# A helical minibinder against a MarR family regulator

The starting design is a 68-residue minibinder whose two helices lie against a mostly helical surface of a MarR family transcriptional regulator from Eubacteriales. All structures and binding outcomes here come from computation rather than experiment.

Target sequence: MAGDKLEIYMKRWEDVFQSIIRRLHNELGKNLVKGITGSQVFVMKKIHERGRSTVSEVAEDLCVSLSAVTSLVDKLCKFDYVNRQRDDNDRRLVWLELTPKGNDILGTCLSARRQVVQRYLRQLPEEDIEKLLDIYEKLLKIMQAEDAGDK

Starting design: DDDDDDEIERIIYQRFMDKLSSYTSILVEIIRESGDGLSDEDIREILKILLKMIEAMEEYLQFFLSSQ

Modelled complex:
Amino acid sequence: MAGDKLEIYMKRWEDVFQSIIRRLHNELGKNLVKGITGSQVFVMKKIHERGRSTVSEVAEDLCVSLSAVTSLVDKLCKFDYVNRQRDDNDRRLVWLELTPKGNDILGTCLSARRQVVQRYLRQLPEEDIEKLLDIYEKLLKIMQAEDAGDK
Amino acid sequence: DDDDDDEIERIIYQRFMDKLSSYTSILVEIIRESGDGLSDEDIREILKILLKMIEAMEEYLQFFLSSQ
């Protein structure tokens, strides 16, 4: 394949991927439950996954600043979605956990987001999904053969 | 305002888009520098970068979707 054509294909691939992700990002924002933001969902999801977490752990998991997480946690506590509990042994340590109301709203938000993605995936013929998987498996085999051949 | 509340989501979204653009630029540079053909080493590097793009997409989507 000529280098100019491959370069065109890589740029086209980038444009398509960026366009798909941009559309998903916009649609997921529209389908969130009224009164709760995507950032708030991200924070609650991380607390839920740990069962109990600190603000520092959430910030680390999301790779964002401590202050950004603290600001959102303050709002989540005011909404009664998150509880704060100071550690008995270390007064600087504050545990976060979801309230029952917080768990319910998180579940609703995640379900709404899943429905957006499922709506698009259900429109793809199974044949197209299988072709996509075949392409990725072929790429993997090329990489695996290259590793073995280098010996 | 509610726009401030979306800052984390915006940061995560932009981080992914920057990675995709950066990886694509590296791919184009490898192709351009190879001239009239790709060596086996060039092919291996391209495939490794494509896998990094898939990993970045998975990291981004995990913020929106359940893994189960």

Target residues are always labelled as such; all others belong to the binder. Helix 1 begins beside target S39 and runs past target F42, I21 and E14 to target E7. Helix 2 returns past target M143 and F17 to end near target R113. Each variant is made from, and compared with, the best design so far, called the template.

1. Y13->G/M17->I/M53->V/Q68->D. In the template, Y13 lies against target I21, R22 and H25, M17 against target Q18 and I21, and M53 against target W13, while Q68 grazes target R114. Introduced into this binder, the set is a predicted setback for binding. The variant cannot be placed reliably. Glycine may contribute by removing a ring and loosening helix 1.

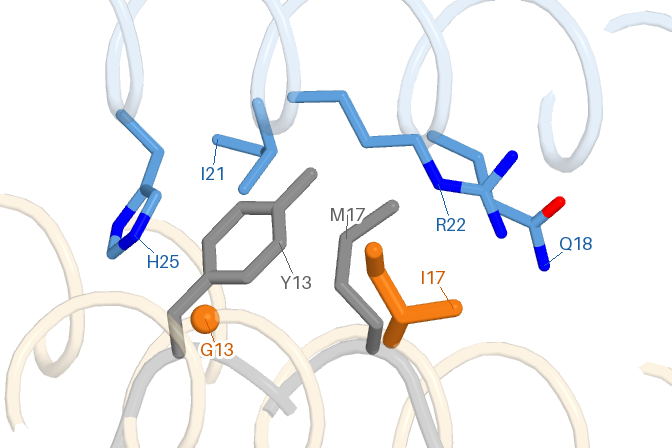
M17->I and Y13->G near target Q18, I21, R22 and H25, with old side chains gray, new ones orange and target residues blue. Throughout, dashed lines are the polar contacts of just the one model drawn; the description keeps to bonds found in a majority of the models.

2. S21->T/L27->A/E58->D. S21 hydrogen-bonds to target E14, L27 touches target M10, and E58 has no lasting contact. The predicted effect on binding is strongly favorable, and this variant becomes the template. T21 bonds to both target E14 and Q18, A27 still reaches target M10, and D58 stays free. Threonine's methyl group may orient the hydroxyl between two polar partners, though its share of the gain is not isolated.

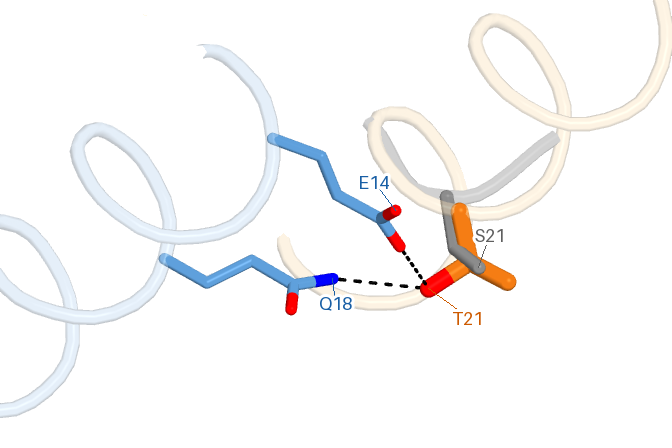
S21->T beside target E14 and Q18.

3. M17->Q/T24->V/S66->N. M17 contacts target Q18 and I21, T24 rests on target K11 and E14, and the S66 backbone bonds to target K45. Relative to the template, this is modelled as a much poorer binder. Q17 loses target I21 and V24 loses target K11, while N66 keeps its bond. Valine lacks threonine's hydroxyl and may suit the charged surroundings less well.

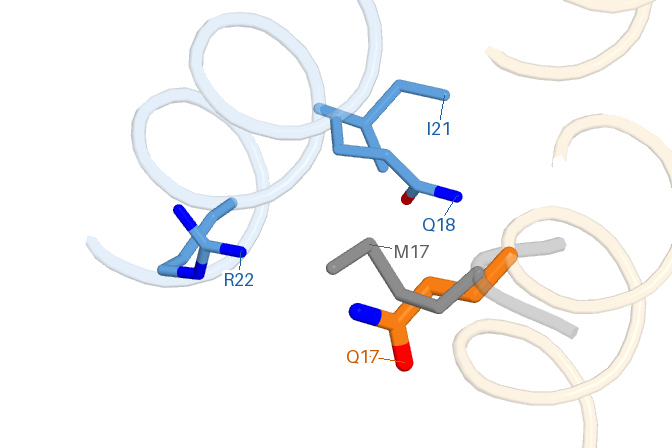
M17->Q with target Q18, I21 and R22.

4. L50->V/L51->F/Y60->H/F63->G. L50 meets target W13, L51 target L139 and M143, Y60 target I21, and F63 target F42 and L62. In terms of predicted binding, the variant is far inferior to the template. No dependable complex emerges. Reshaping so much of the hydrophobic face of helix 2 probably spoils its fit.

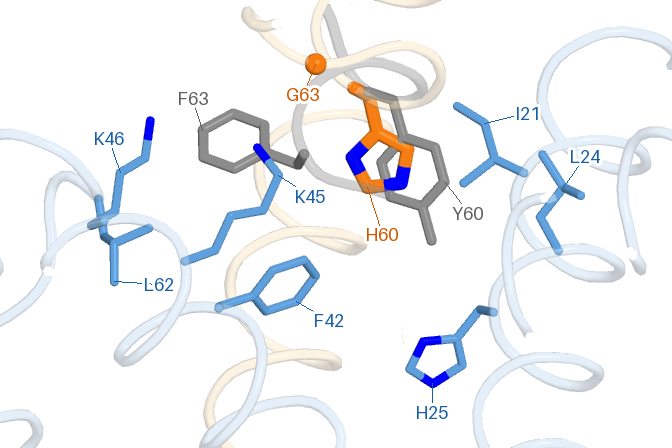
F63->G and Y60->H laid onto the template's pose, near target I21, H25, F42 and L62.

5. D5->Q/R44->V/E45->W/L51->W. D5 touches target T37, S39 and L72 and forms a salt bridge with target K75. R44 pairs with target E146, E45 has no steady partner, and L51 contacts target L139 and M143. Computed annotation: strongly affinity-reducing. The binding geometry is uncertain, but tryptophan may be too bulky at position 51, and valine cannot replace arginine's charge.

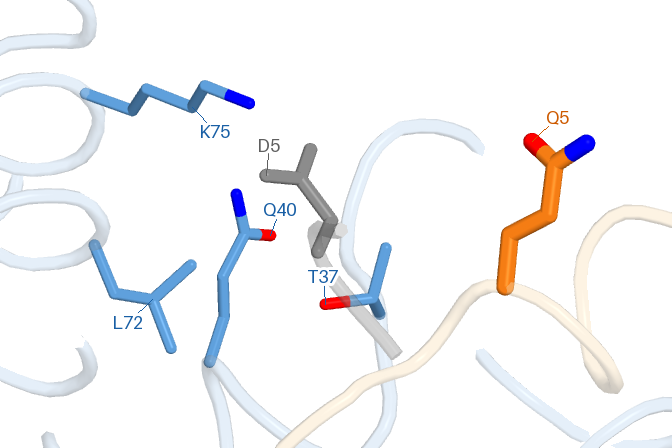
D5->Q overlaid on the template's pose, with target T37, Q40, L72 and K75.

6. D6->N/M17->Y/M57->A. D6 brushes target T37, G38 and S39, M17 contacts target Q18 and I21, and M57 nestles among target F17, I20 and I21. Together these replacements are a major predicted setback, and the model finds no convincing placement. Alanine plausibly leaves a hydrophobic hollow unfilled, while tyrosine may crowd position 17.

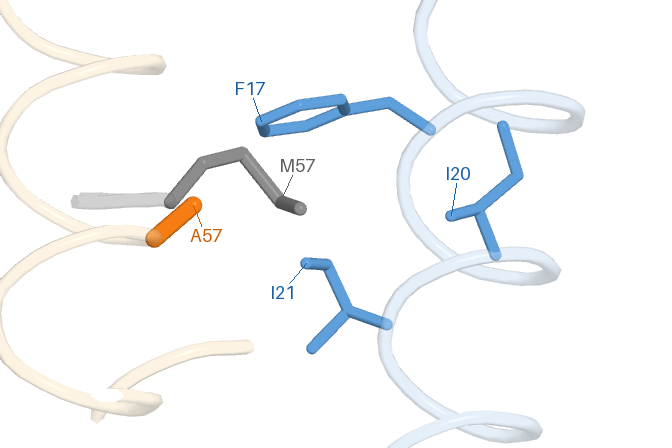
M57->A facing target F17, I20 and I21.

7. E9->S/Y13->Q/I46->Y. E9 lies against target H25, G38 and F42, with a backbone bond to target S39. Y13 covers target I21, R22 and H25, and I46 touches target L6. The computed effect on binding is severely detrimental. With no trustworthy pose, contacts cannot explain this; losing the ring at 13 or adding one at 46 could be responsible.

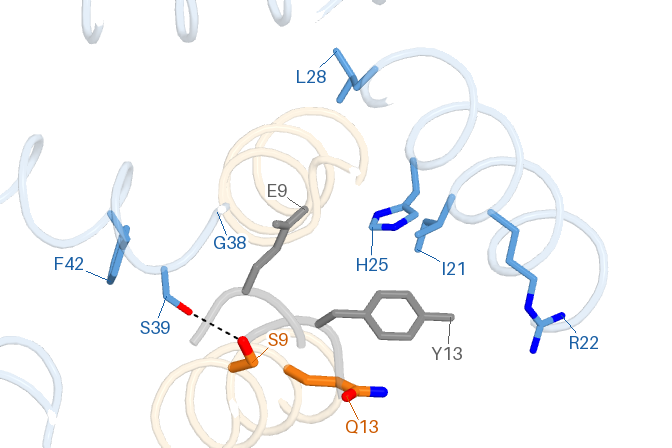
E9->S and Y13->Q near target I21, R22, H25, S39 and F42.

8. A27->R/L51->E/I54->V. A27 touches target M10, L51 target L139 and M143, and I54 target F17 and Y136. Compared with the template, the variant is expected to bind far more poorly. Its position on the target is unresolved. A likely cost is putting charges against nonpolar side chains, which cannot make up for the water those charges shed.

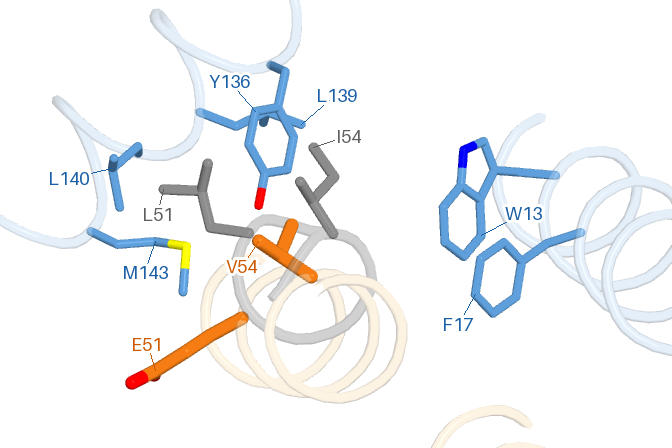
I54->V and L51->E among target F17, Y136, L139 and M143.

9. I43->R/F64->L/L65->T. I43 has no persistent contact, F64 rests on target L28 and R113, and L65 on target R113, R114 and V117. For binding, the variant is predicted to be superior to the template and replaces it. R43 bonds to the backbone of target M1, L64 touches target L28 and F42, and the backbones of L64 and T65 bond to target R113 and R114 respectively. Smaller side chains may let the helix end settle closer to these arginines.

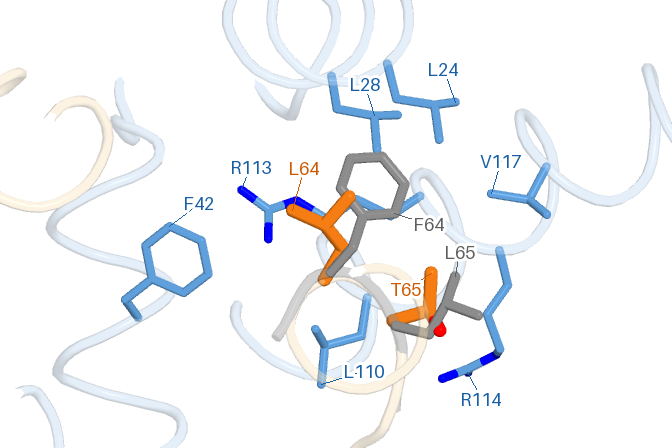
F64->L and L65->T with target L28, F42, R113, R114 and V117.

10. L20->T/T21->R/L64->K. L20 sits on target F17 and Q18, T21 bonds to target E14 and Q18, and L64 contacts target L28, F42 and R113. Predicted annotation: sharply affinity-reducing. T20 retains only target F17, R21 loses the hydrogen bonds, and K64 merely skims target K45. Arginine seems too long for the polar niche, and lysine ill suited to leucine's hydrophobic seat.

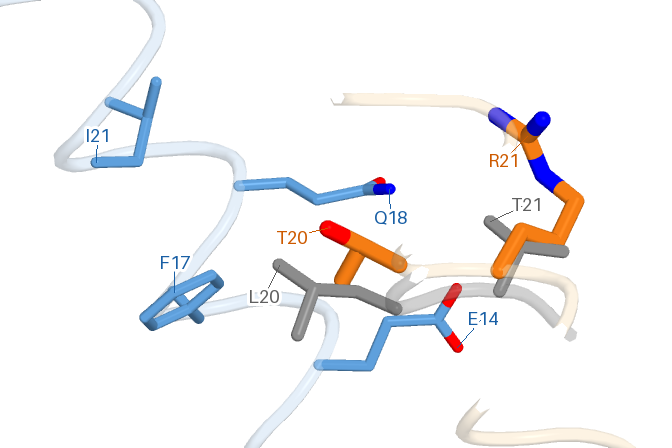
L20->T and T21->R beside target E14, F17, Q18 and I21.

11. E9->Y/I46->E/L50->W. E9 contacts target H25, G38, S39 and F42, I46 target L6, and L50 target W13. In this binder, the combination is a large computed setback. No reliable arrangement is found. The big rings may overfill their sites, and glutamate is a poor partner for a leucine.

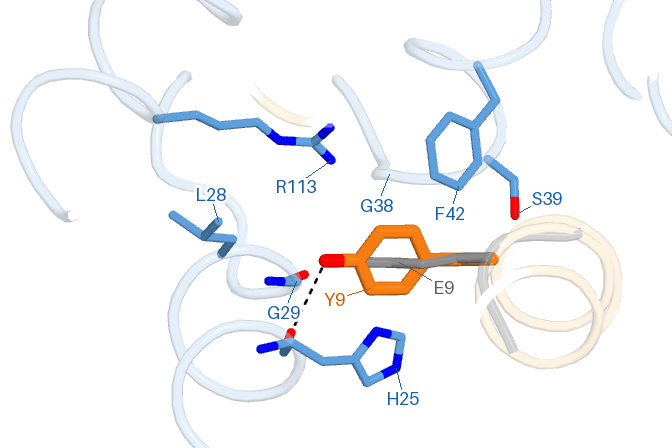
E9->Y near target H25, G38, S39 and F42.

12. Y13->F/T24->R/R32->N. Y13 covers target I21, R22 and H25, T24 meets target K11 and E14, and R32 forms a salt bridge with target E7. The modelled effect on binding is highly detrimental, and the docking is left in doubt. The removed charge pair, a long arginine beside target K11 and the missing tyrosine hydroxyl are all possible causes.

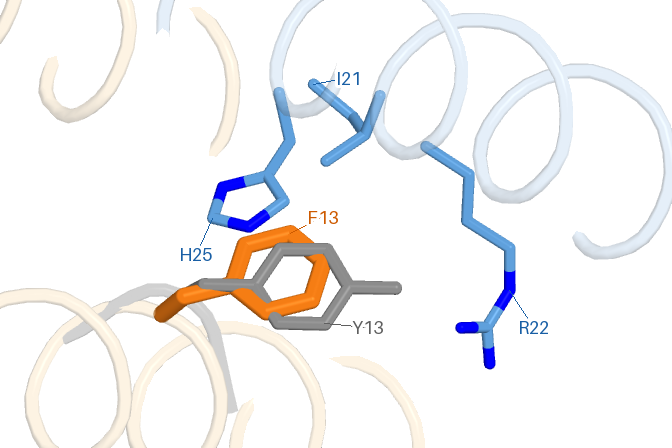
Y13->F against target I21, R22 and H25.

13. I8->F/R44->H/L51->D. I8 occupies a pocket of target S39, F42, V64, A68, V69 and L72, R44 pairs with target E146, and L51 touches target M143. Relative to the template, the prediction is a much poorer binder, with no settled pose. Phenylalanine may not fit the pocket, and aspartate would bring charge to a hydrophobic spot.

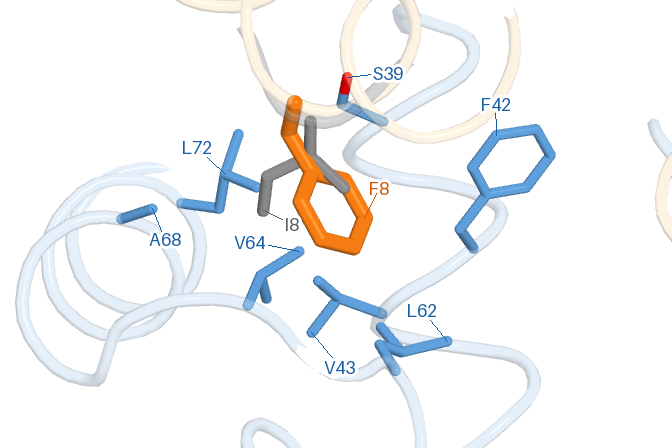
I8->F among target S39, F42, V64, A68 and L72.

14. E9->S/M17->S/I46->V/F63->L. E9 contacts target H25, G38, S39 and F42, M17 target Q18 and I21, I46 target L6, and F63 target F42 and L62. In computed binding, the variant is superior and becomes the template. S9 tucks against target S39 and F42, the D6 backbone gains a bond to target S39, and S17 adds a side-chain bond to target Q18. V46 reaches target L6 and M10, while L63 makes only glancing contact. The small serines may seat helix 1 more snugly. E9->S also appears in variant 7, so that loss probably involves its companions.

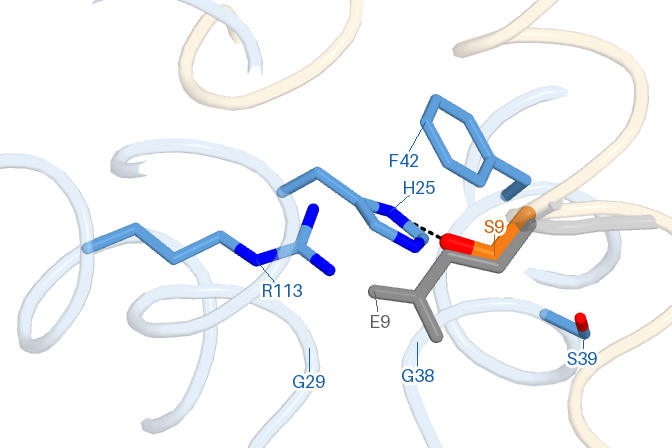
E9->S with target H25, G38, S39 and F42.

15. F16->Y/I26->Q/S66->G. F16 grazes target I21, I26 has no regular partner, and the S66 backbone bonds to target K45. Computed annotation: about affinity-neutral, so the template stays. Y16 remains marginal, Q26 stays free, and G66 gives up the bond. These positions appear peripheral to binding.

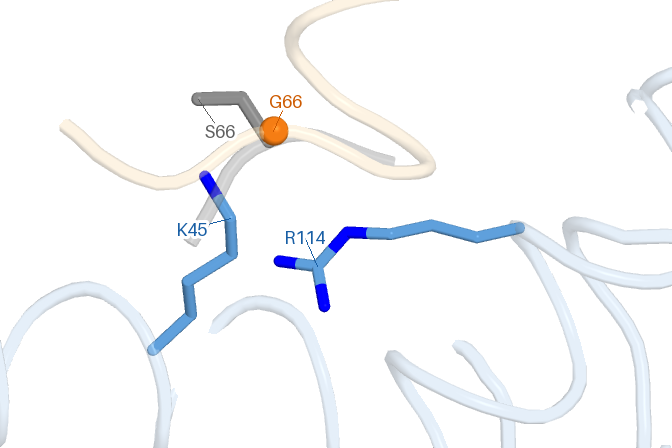
S66->G near target K45 and R114.

16. D5->Q/I8->W/S66->L. D5 contacts target T37, S39 and L72 and pairs with target K75. I8 sits among target S39, V64, A68, V69 and L72, and S66 bonds to target K45. These replacements are a severe predicted setback. Q5 loses the salt bridge, and L66 shifts to target L110. W8 stays in the pocket and adds target V43, but the backbone bonds from positions 6 and 8 to target S39 vanish. The bulky ring probably levers the start of the helix out of place.

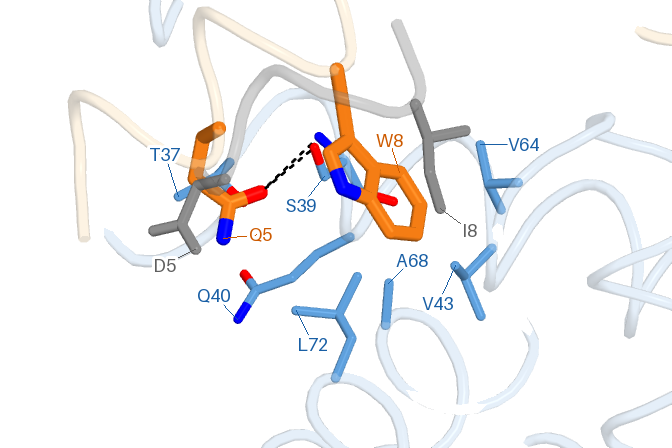
I8->W and D5->Q with target T37, S39, V43, V64 and L72.

17. S9->R/I12->F/V46->I. S9 touches target S39 and F42, I12 target F42, and V46 target L6 and M10. The expected effect on binding is strongly detrimental. R9 gains hydrogen bonds to target H25 and F12 adds target L62, but I8 loses target A68 and V69, and I46 loses target M10. Despite their new contacts, the larger residues may displace I8 within its pocket.

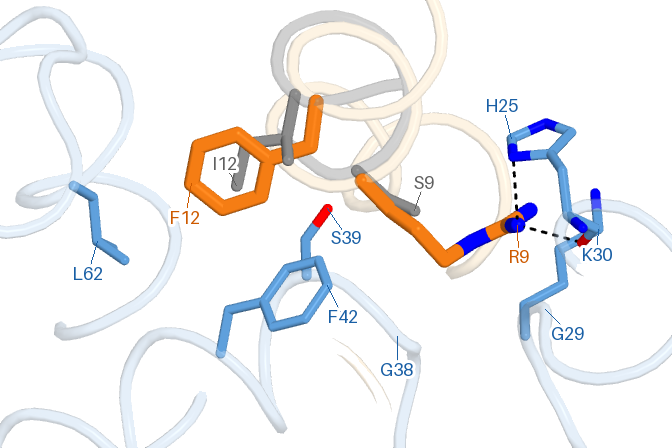
S9->R and I12->F beside target H25, G29, S39, F42 and L62.

18. D5->G/I8->V/R10->N. D5 pairs with target K75 and bonds through its backbone to target T37 and S39, I8 fills its pocket, and R10 skims target H25. Relative to the template, which is retained, this is predicted to be a roughly equivalent binder. G5 and V8 keep their backbone bonds, V8 still touches target V64 and L72, and N10 bonds to target H25. The salt bridge seems dispensable, unless that new bond compensates.

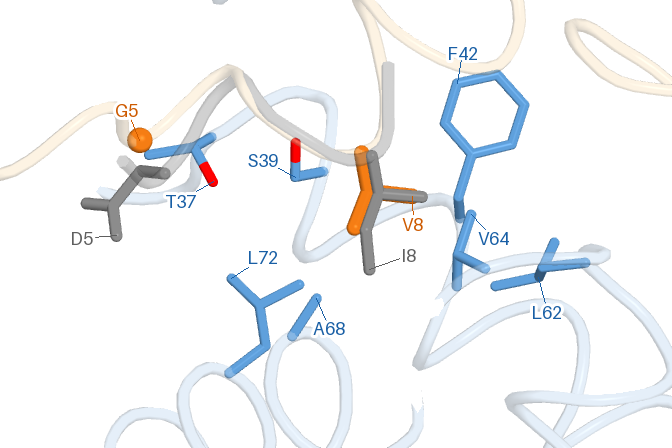
I8->V and D5->G near target T37, S39, V64, A68 and L72.

The best design is variant 14, predicted to bind far better than the start, with a confidently modelled interface. It carries E9->S/M17->S/S21->T/L27->A/I43->R/I46->V/E58->D/F63->L/F64->L/L65->T.

Final design: DDDDDDEISRIIYQRFSDKLTSYTSIAVEIIRESGDGLSDEDRREVLKILLKMIEAMDEYLQLLTSSQ

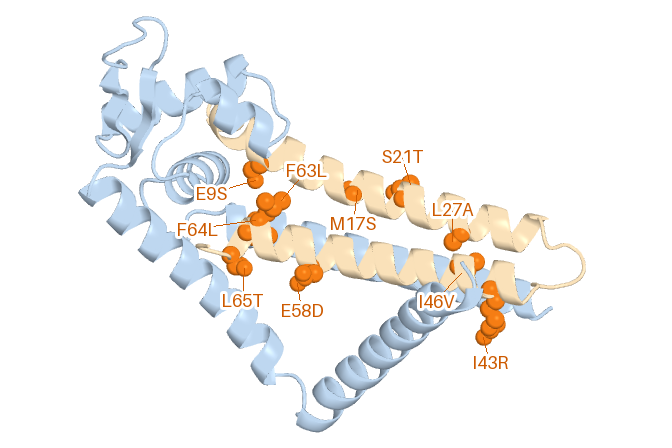
The whole final complex, target pale blue and binder pale orange, with side chains that differ from the start as orange spheres.

Because replacements always come in groups, preferences at single positions are inferences. On helix 1, the predictions favor backbone hydrogen bonds to target S39, supported by isoleucine or valine at 8 and a small residue at 9. Further along, they favor tyrosine at 13, leucine at 20, and short hydroxyl-bearing side chains at 17, 21 and 24, facing target Q18 and E14. Arginines at 32 and 44 complement target E7 and E146.

On helix 2, the predictions favor medium-sized hydrophobic residues at 46, 50, 51, 54 and 57, along target L6, W13, M143, Y136 and F17. Leucine at 64 and threonine at 65 suit the end of the helix, where the backbone bonds to target R113 and R114. Positions 16, 26 and 66 appear tolerant. The predictions disfavor aromatic rings at 8, bulky residues at 9 and 21, and charges at the hydrophobic sites 27, 46, 51 and 64. Close fit appears to count for more than the extra contacts a large side chain can make.